# Mutations in a minibinder against CheW

The target was the chemotaxis protein CheW from Bacillota.

Target sequence: MKKVAEKQFVVFKLGDEYYGFDILNIQEITRYQKPTLLPNMPDYMEGIINLRGNIIPVINLRKKFNMHEGQVTEESRIIVADVHQQKIGILVDAVSRVAKINEEEIEAYQETDLDYKARYISGLAKKENEIIILLNPYILIGESQTAVGV

Starting binder sequence: YRNKNFSVLIVDDKVMFVKNDKGVRAEIEIDLKDVDEDNIEEFVEFDEDLTEEQKKEIVKLMKEALKEYQ

Predicted starting complex, target first:
Amino acid sequence: MKKVAEKQFVVFKLGDEYYGFDILNIQEITRYQKPTLLPNMPDYMEGIINLRGNIIPVINLRKKFNMHEGQVTEESRIIVADVHQQKIGILVDAVSRVAKINEEEIEAYQETDLDYKARYISGLAKKENEIIILLNPYILIGESQTAVGV
Amino acid sequence: YRNKNFSVLIVDDKVMFVKNDKGVRAEIEIDLKDVDEDNIEEFVEFDEDLTEEQKKEIVKLMKEALKEYQ
């Protein structure tokens, strides 16, 4: 029985860079909803949204990665990641597509002490003349749960 | 959108995926504005290892998700 399949990643944009989350960790991708701001949230937290009765904290990944501030547009999306029944929304500039990526196409990322986003990176993929920065949502969810208590 | 066995992921207005714990099991890659309940099955690409019962369940879930999306 064939059990080996290519891993699939939801590819999204932050600025001119492409990032990916393993599709198995993604519950849904929704159009931007303006989150409800709560007091004393960290800068990278946009607030919370109500998604069909679920209260979901939303982080701004540009801010989390200390990138230049972006603008919400019609292309903006909230990626809802669900890991171990813990949900977080991730505001991104646009969602590009789902990419099929073999392990052969994934290169290890060398972590440096000064690149704080490196702790979230699980690898780099080369696909169709693009470099896709693959992220580990478990770490993002863990840190965001601590900040919001969700 | 989900049921016991599958969940649906809509990416932008162009792609719908159905997945389970093993990965993506079915997909549509066409502008979802051009898809409706009557023609959706024409565009679905199924994974190889699906039974006819699973395919029917997936199509039903896709129709429900499309209806809510629109």

All structures and binding effects described here were predicted by computation rather than measured.

## Design 1: leucine 9 to serine

Mutating binder leucine 9 to serine reduced predicted binding. Leu9, on the first strand, had rested against target Ile23, Ile26, Glu28 and Ile29. With serine, the binder could not be placed reliably, perhaps because a small polar side chain left this largely hydrophobic patch uncovered. The starting binder remained the current lead.

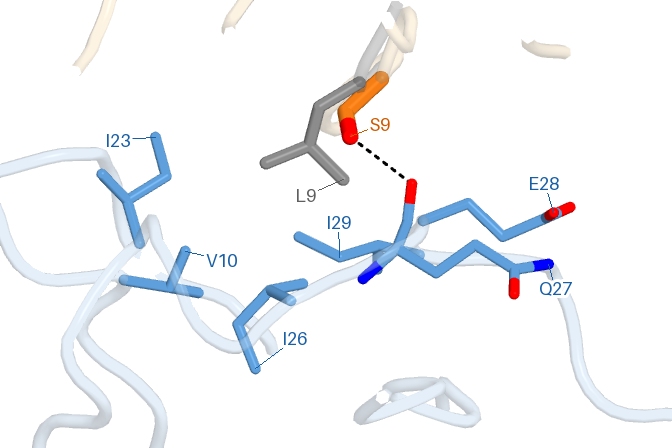
Leucine 9 to serine near target Ile23, Ile26, Glu28 and Ile29, with the old side chain gray, the new one orange and target residues blue. Dashes in these pictures mark polar contacts in a single prediction; a bond that most other predictions lack is treated as absent in the text.

## Design 2: aspartate 13 to arginine

The short version for aspartate 13 to arginine was likely worse binding. From a binder loop, Asp13 had formed a salt bridge with target Arg31. Reversing the charge presumably turned attraction into repulsion, and no dependable binding arrangement emerged. Asp13 stayed.

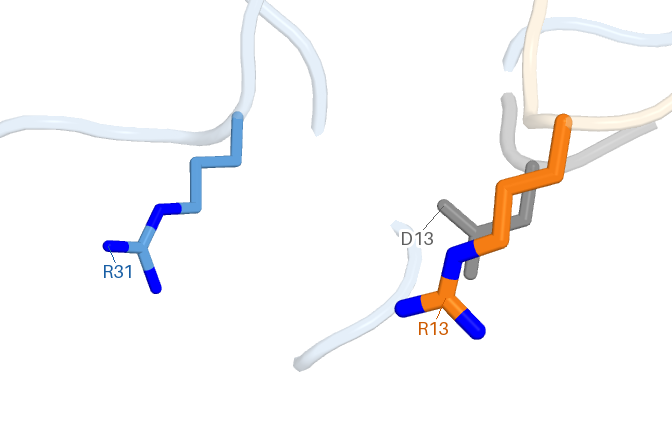
Aspartate 13 to arginine beside target Arg31.

## Design 3: valine 24 to leucine

After valine 24 was changed to leucine, the binder was predicted to hold the target more loosely than the current lead did. Val24, on the third strand, had touched target Gln8 and Ile23. Leucine is also hydrophobic, so the now uncertain placement may have reflected extra bulk or the loss of valine's strand-favoring shape. Valine was kept.

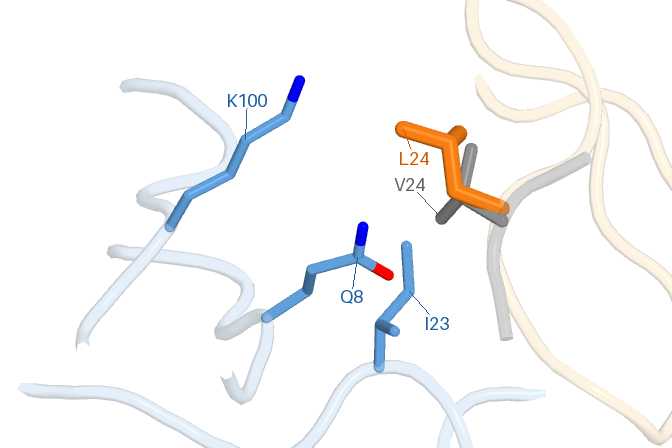
Valine 24 to leucine near target Gln8, Ile23 and Lys100.

## Design 4: leucine 9 to alanine, lysine 19 to arginine

With leucine 9 to alanine and lysine 19 to arginine, the binder's modelled grip was worse. Alanine offered little to the patch Leu9 had covered, while arginine replaced a second-strand residue that had hydrogen-bonded to the backbone of target Ile26. The complex became uncertain, either mutation could have been responsible, and both were dropped.

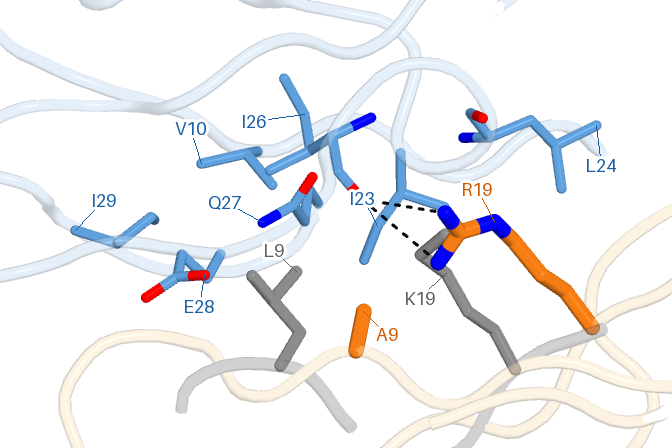
Leucine 9 to alanine and lysine 19 to arginine near target Ile23, Leu24, Ile26 and Ile29.

## Design 5: leucine 9 to lysine

With leucine 9 to lysine introduced, predicted affinity fell. Leucine's contacts gave way to an unresolved placement. Lysine might have paired with target Glu28, but the cost of a charge among the neighboring isoleucines probably outweighed that. Leu9 remained.

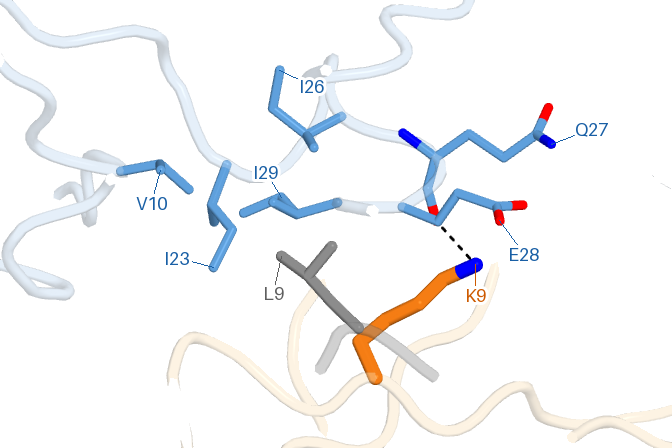
Leucine 9 to lysine near target Ile23, Ile26, Glu28 and Ile29.

## Design 6: leucine 9 to methionine, valine 24 to glutamine

Changing leucine 9 to methionine and valine 24 to glutamine weakened computed binding. Both original residues had leaned on target Ile23, and the mutant found no reliable position. Flexible methionine and polar glutamine may have fitted less snugly than the branched side chains, though their effects could not be separated. Neither was kept.

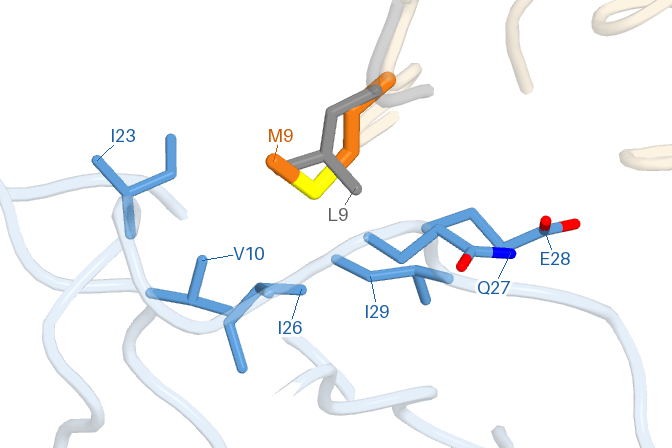
Leucine 9 to methionine near target Ile23, Ile26, Glu28 and Ile29.

## Design 7: asparagine 20 to serine

For asparagine 20 to serine, the prediction was essentially no change. Both side chains at this second-strand position only grazed target Leu24, so there was apparently little to gain or lose. The current lead kept Asn20.

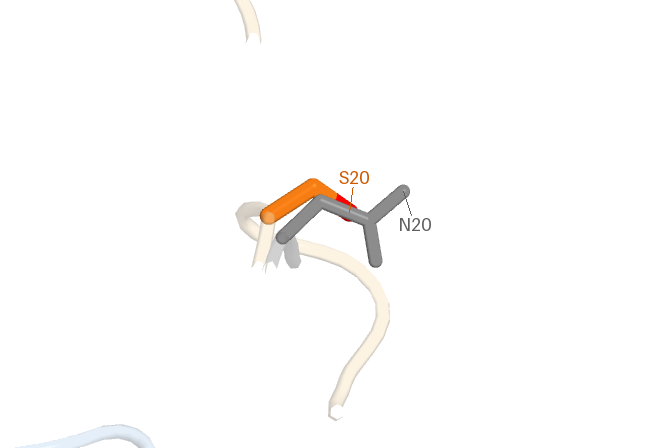
Asparagine 20 to serine, with no target residue close enough to be drawn.

## Design 8: aspartate 12 to glutamate, arginine 25 to tyrosine

After aspartate 12 to glutamate and arginine 25 to tyrosine, the binder was expected to hold on more tightly than the current lead. In the loop, Glu12 preserved aspartate's salt bridge to target Arg77, and its longer side chain also reached target Val95. Third-strand position 25 made no lasting contact before or after.

Elsewhere, binder Val11 and Val15 gained contact with target Val98, and binder Phe17 met target Gln8 as binder Val24 left it. Glutamate offered the more visible explanation, but neither mutation was tested alone. Both entered the current lead.

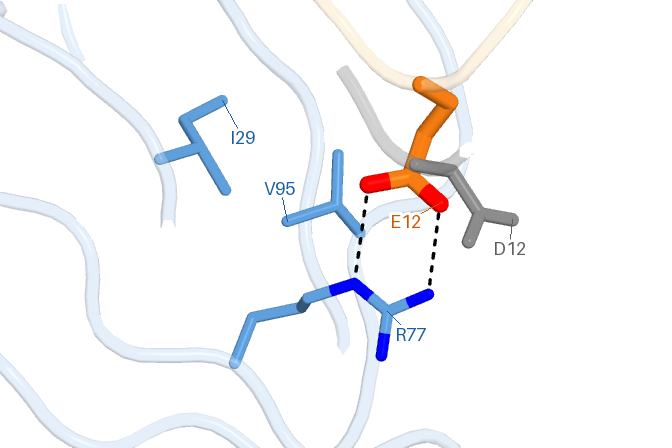
Aspartate 12 to glutamate near target Ile29, Arg77 and Val95.

## Design 9: glutamate 12 to isoleucine, glutamate 29 to leucine

With glutamate 12 to isoleucine and glutamate 29 to leucine, the predicted grip was far worse. Binder Glu12 had paired with target Arg77, and binder Glu29, on the third strand, with target Lys100. Hydrophobic replacements could offer these charges no polar partner, which may explain why no trustworthy complex formed. The blame could not be divided, and both were discarded.

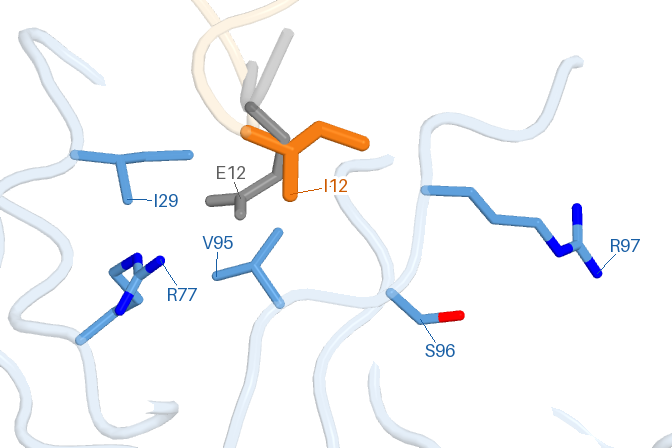
Glutamate 12 to isoleucine near target Arg77, Val95, Ser96 and Arg97.

## Design 10: phenylalanine 17 to leucine

With phenylalanine 17 to leucine introduced, computed affinity held about steady. On the second strand, Phe17 had touched target Gln8, Ile23 and Val98, whereas the smaller leucine reached only Ile23. Binder Glu27 also lost its hydrogen bond to target Gln8, and binder Glu29 its salt bridge to target Lys100. The contacts did not explain why this cost so little. Phe17 was retained.

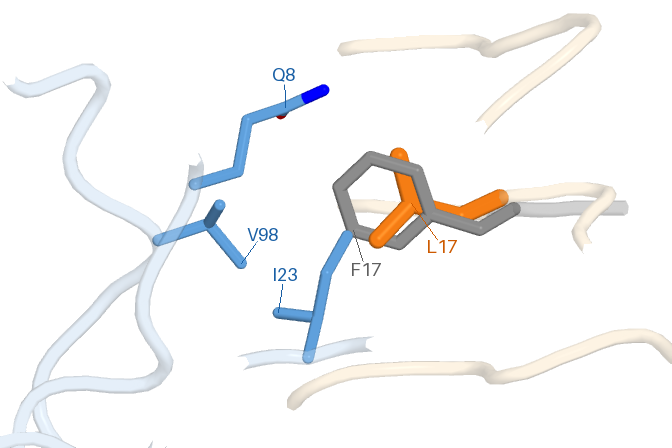
Phenylalanine 17 to leucine near target Gln8, Ile23 and Val98.

## Design 11: isoleucine 10 to valine, lysine 19 to arginine

Together, isoleucine 10 to valine and lysine 19 to arginine lowered predicted binding. First-strand position 10 merely brushed target Ile29 either way. Arg19 preserved lysine's hydrogen bond to the target Ile26 backbone and its contact with target Leu24, but lost target Ile23. The broader arginine tip may have fitted poorly, although valine could also have contributed. The current lead stood.

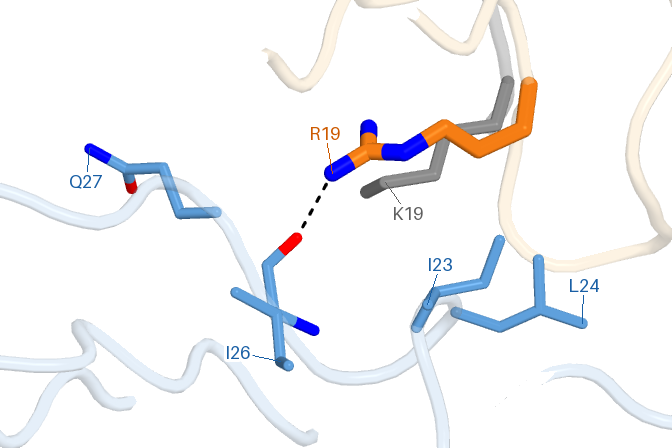
Lysine 19 to arginine near target Ile23, Leu24 and Ile26.

## Design 12: glutamate 12 to asparagine

In short, glutamate 12 to asparagine likely left binding unchanged. Asn12 gave up the salt bridge to target Arg77, but still touched target Val95 and hydrogen-bonded to the backbone of Val95 and Ser96. The bridge from binder Glu29 to target Lys100 also disappeared. The new hydrogen bonds seemingly compensated, suggesting that position 12 could do without a charge. Glu12 stayed.

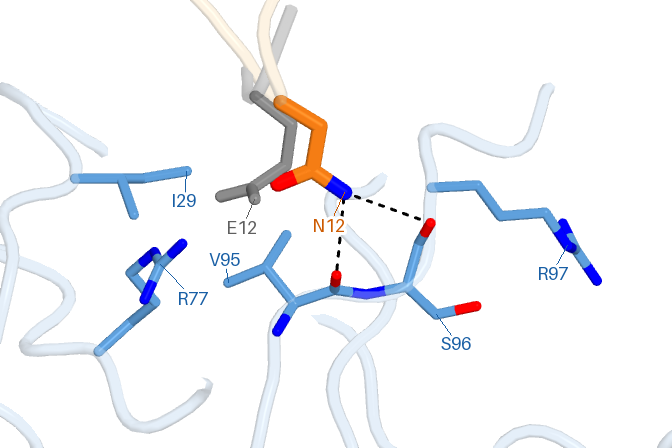
Glutamate 12 to asparagine near target Arg77, Val95 and Ser96.

## Design 13: valine 15 to tyrosine

After valine 15 became tyrosine, the modelled hold was tighter than the current lead's. Val15, on the second strand, had touched only target Val98. Tyr15 lay against both Arg97 and Val98 and hydrogen-bonded to the Val98 backbone. A broad ring with a polar tip apparently suited this exposed target strand, even though binder Glu29 lost its bridge to target Lys100. This design became the current lead.

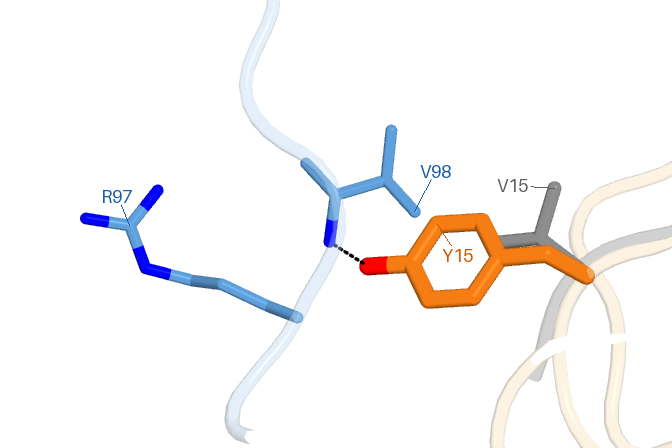
Valine 15 to tyrosine beside target Arg97 and Val98.

## Design 14: tyrosine 15 to alanine, glutamate 27 to arginine

With tyrosine 15 to alanine and glutamate 27 to arginine, the binder was predicted to grip less well. Ala15 kept none of tyrosine's steady contacts. On the third strand, Arg27 still hydrogen-bonded to target Gln8, but put a positive charge beside target Lys100, where glutamate had formed a salt bridge.

Binder Leu9 gained contact with target Ile29, while binder Phe17 left target Gln8 and binder Lys19 lost its hydrogen bond to the target Ile23 backbone. Lost packing and repulsion were both plausible causes, and neither mutation was carried forward.

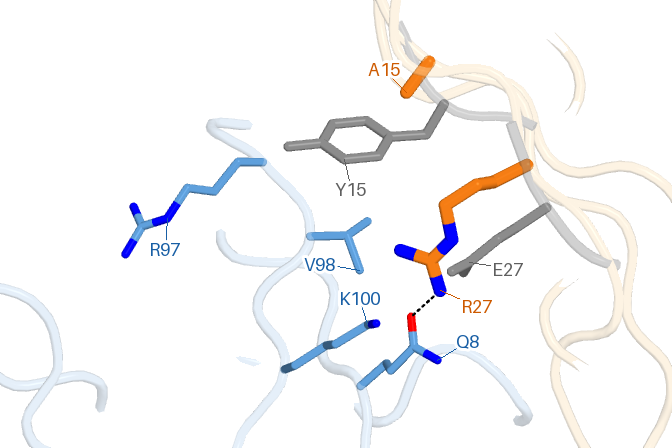
Tyrosine 15 to alanine and glutamate 27 to arginine near target Gln8, Arg97, Val98 and Lys100.

## Design 15: tyrosine 1 to methionine

With tyrosine 1 to methionine introduced, predicted affinity rose. Neither residue, in the binder's N-terminal loop, touched the target consistently, so the contacts left the gain unexplained. Met1 joined the current lead.

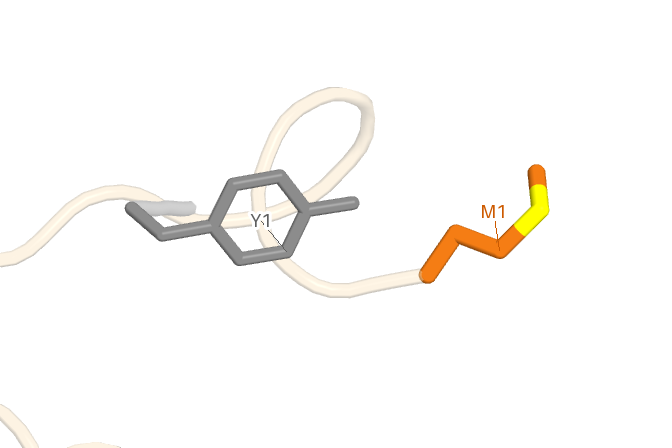
Tyrosine 1 to methionine, with the old binder laid onto the new pose and no target residue close enough to be drawn.

## Design 16: lysine 19 to tyrosine

Mutating lysine 19 to tyrosine sharply reduced predicted binding. Lys19 had lain along target Ile23 and Leu24 and hydrogen-bonded to the backbone of Ile23 and Ile26. Tyr19 made no stable contact, and the binder sat differently on the target. A rigid ring probably could not copy lysine's slender stem and hydrogen-donating tip. Lys19 was kept.

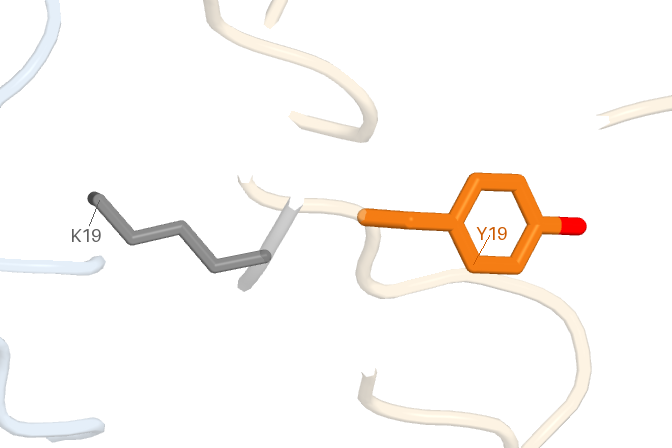
Lysine 19 to tyrosine, with the old binder laid onto the new pose and no target residue close enough to be drawn.

## The best design and what CheW favored

Design 15 was the best overall, with a confidently modelled interface and far better predicted binding than the start. It carried tyrosine 1 to methionine, aspartate 12 to glutamate, valine 15 to tyrosine and arginine 25 to tyrosine.

Final binder sequence: MRNKNFSVLIVEDKYMFVKNDKGVYAEIEIDLKDVDEDNIEEFVEFDEDLTEEQKKEIVKLMKEALKEYQ

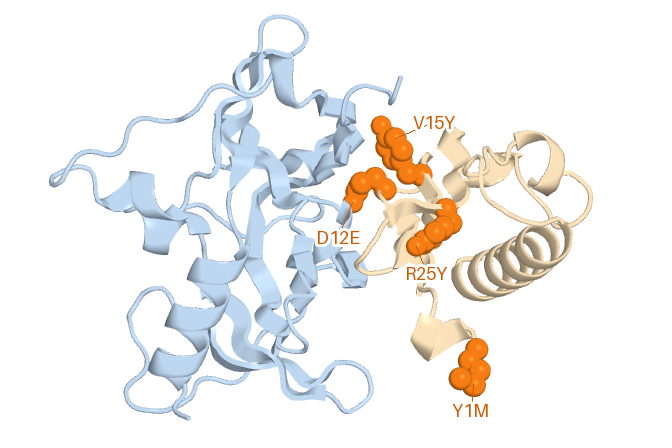
The final complex, with the target pale blue, the binder pale orange and side chains that differ from the start as orange spheres.

The predictions favored hydrophobic binder side chains over target Ile23, Ile26, Ile29 and Val98, supplied by Leu9, Val11, Phe17 and Val24, with leucine tolerated at 17. They also favored polar groups that reached the target backbone: binder Lys19 at Ile23 and Ile26, and binder Tyr15 at Val98. Binder position 12 suited glutamate facing target Arg77, or asparagine bonding to the nearby backbone, and binder Glu27 complemented target Gln8 and Lys100.

On the binder, the predictions argued against small or charged residues at 9, a larger residue at 24 and tyrosine at 19, and against arginine at 13, opposite target Arg31. Arginine at 19 or 27, alanine at 15 and hydrophobic residues at 12 and 29 also looked best avoided, though each was tested only alongside another mutation.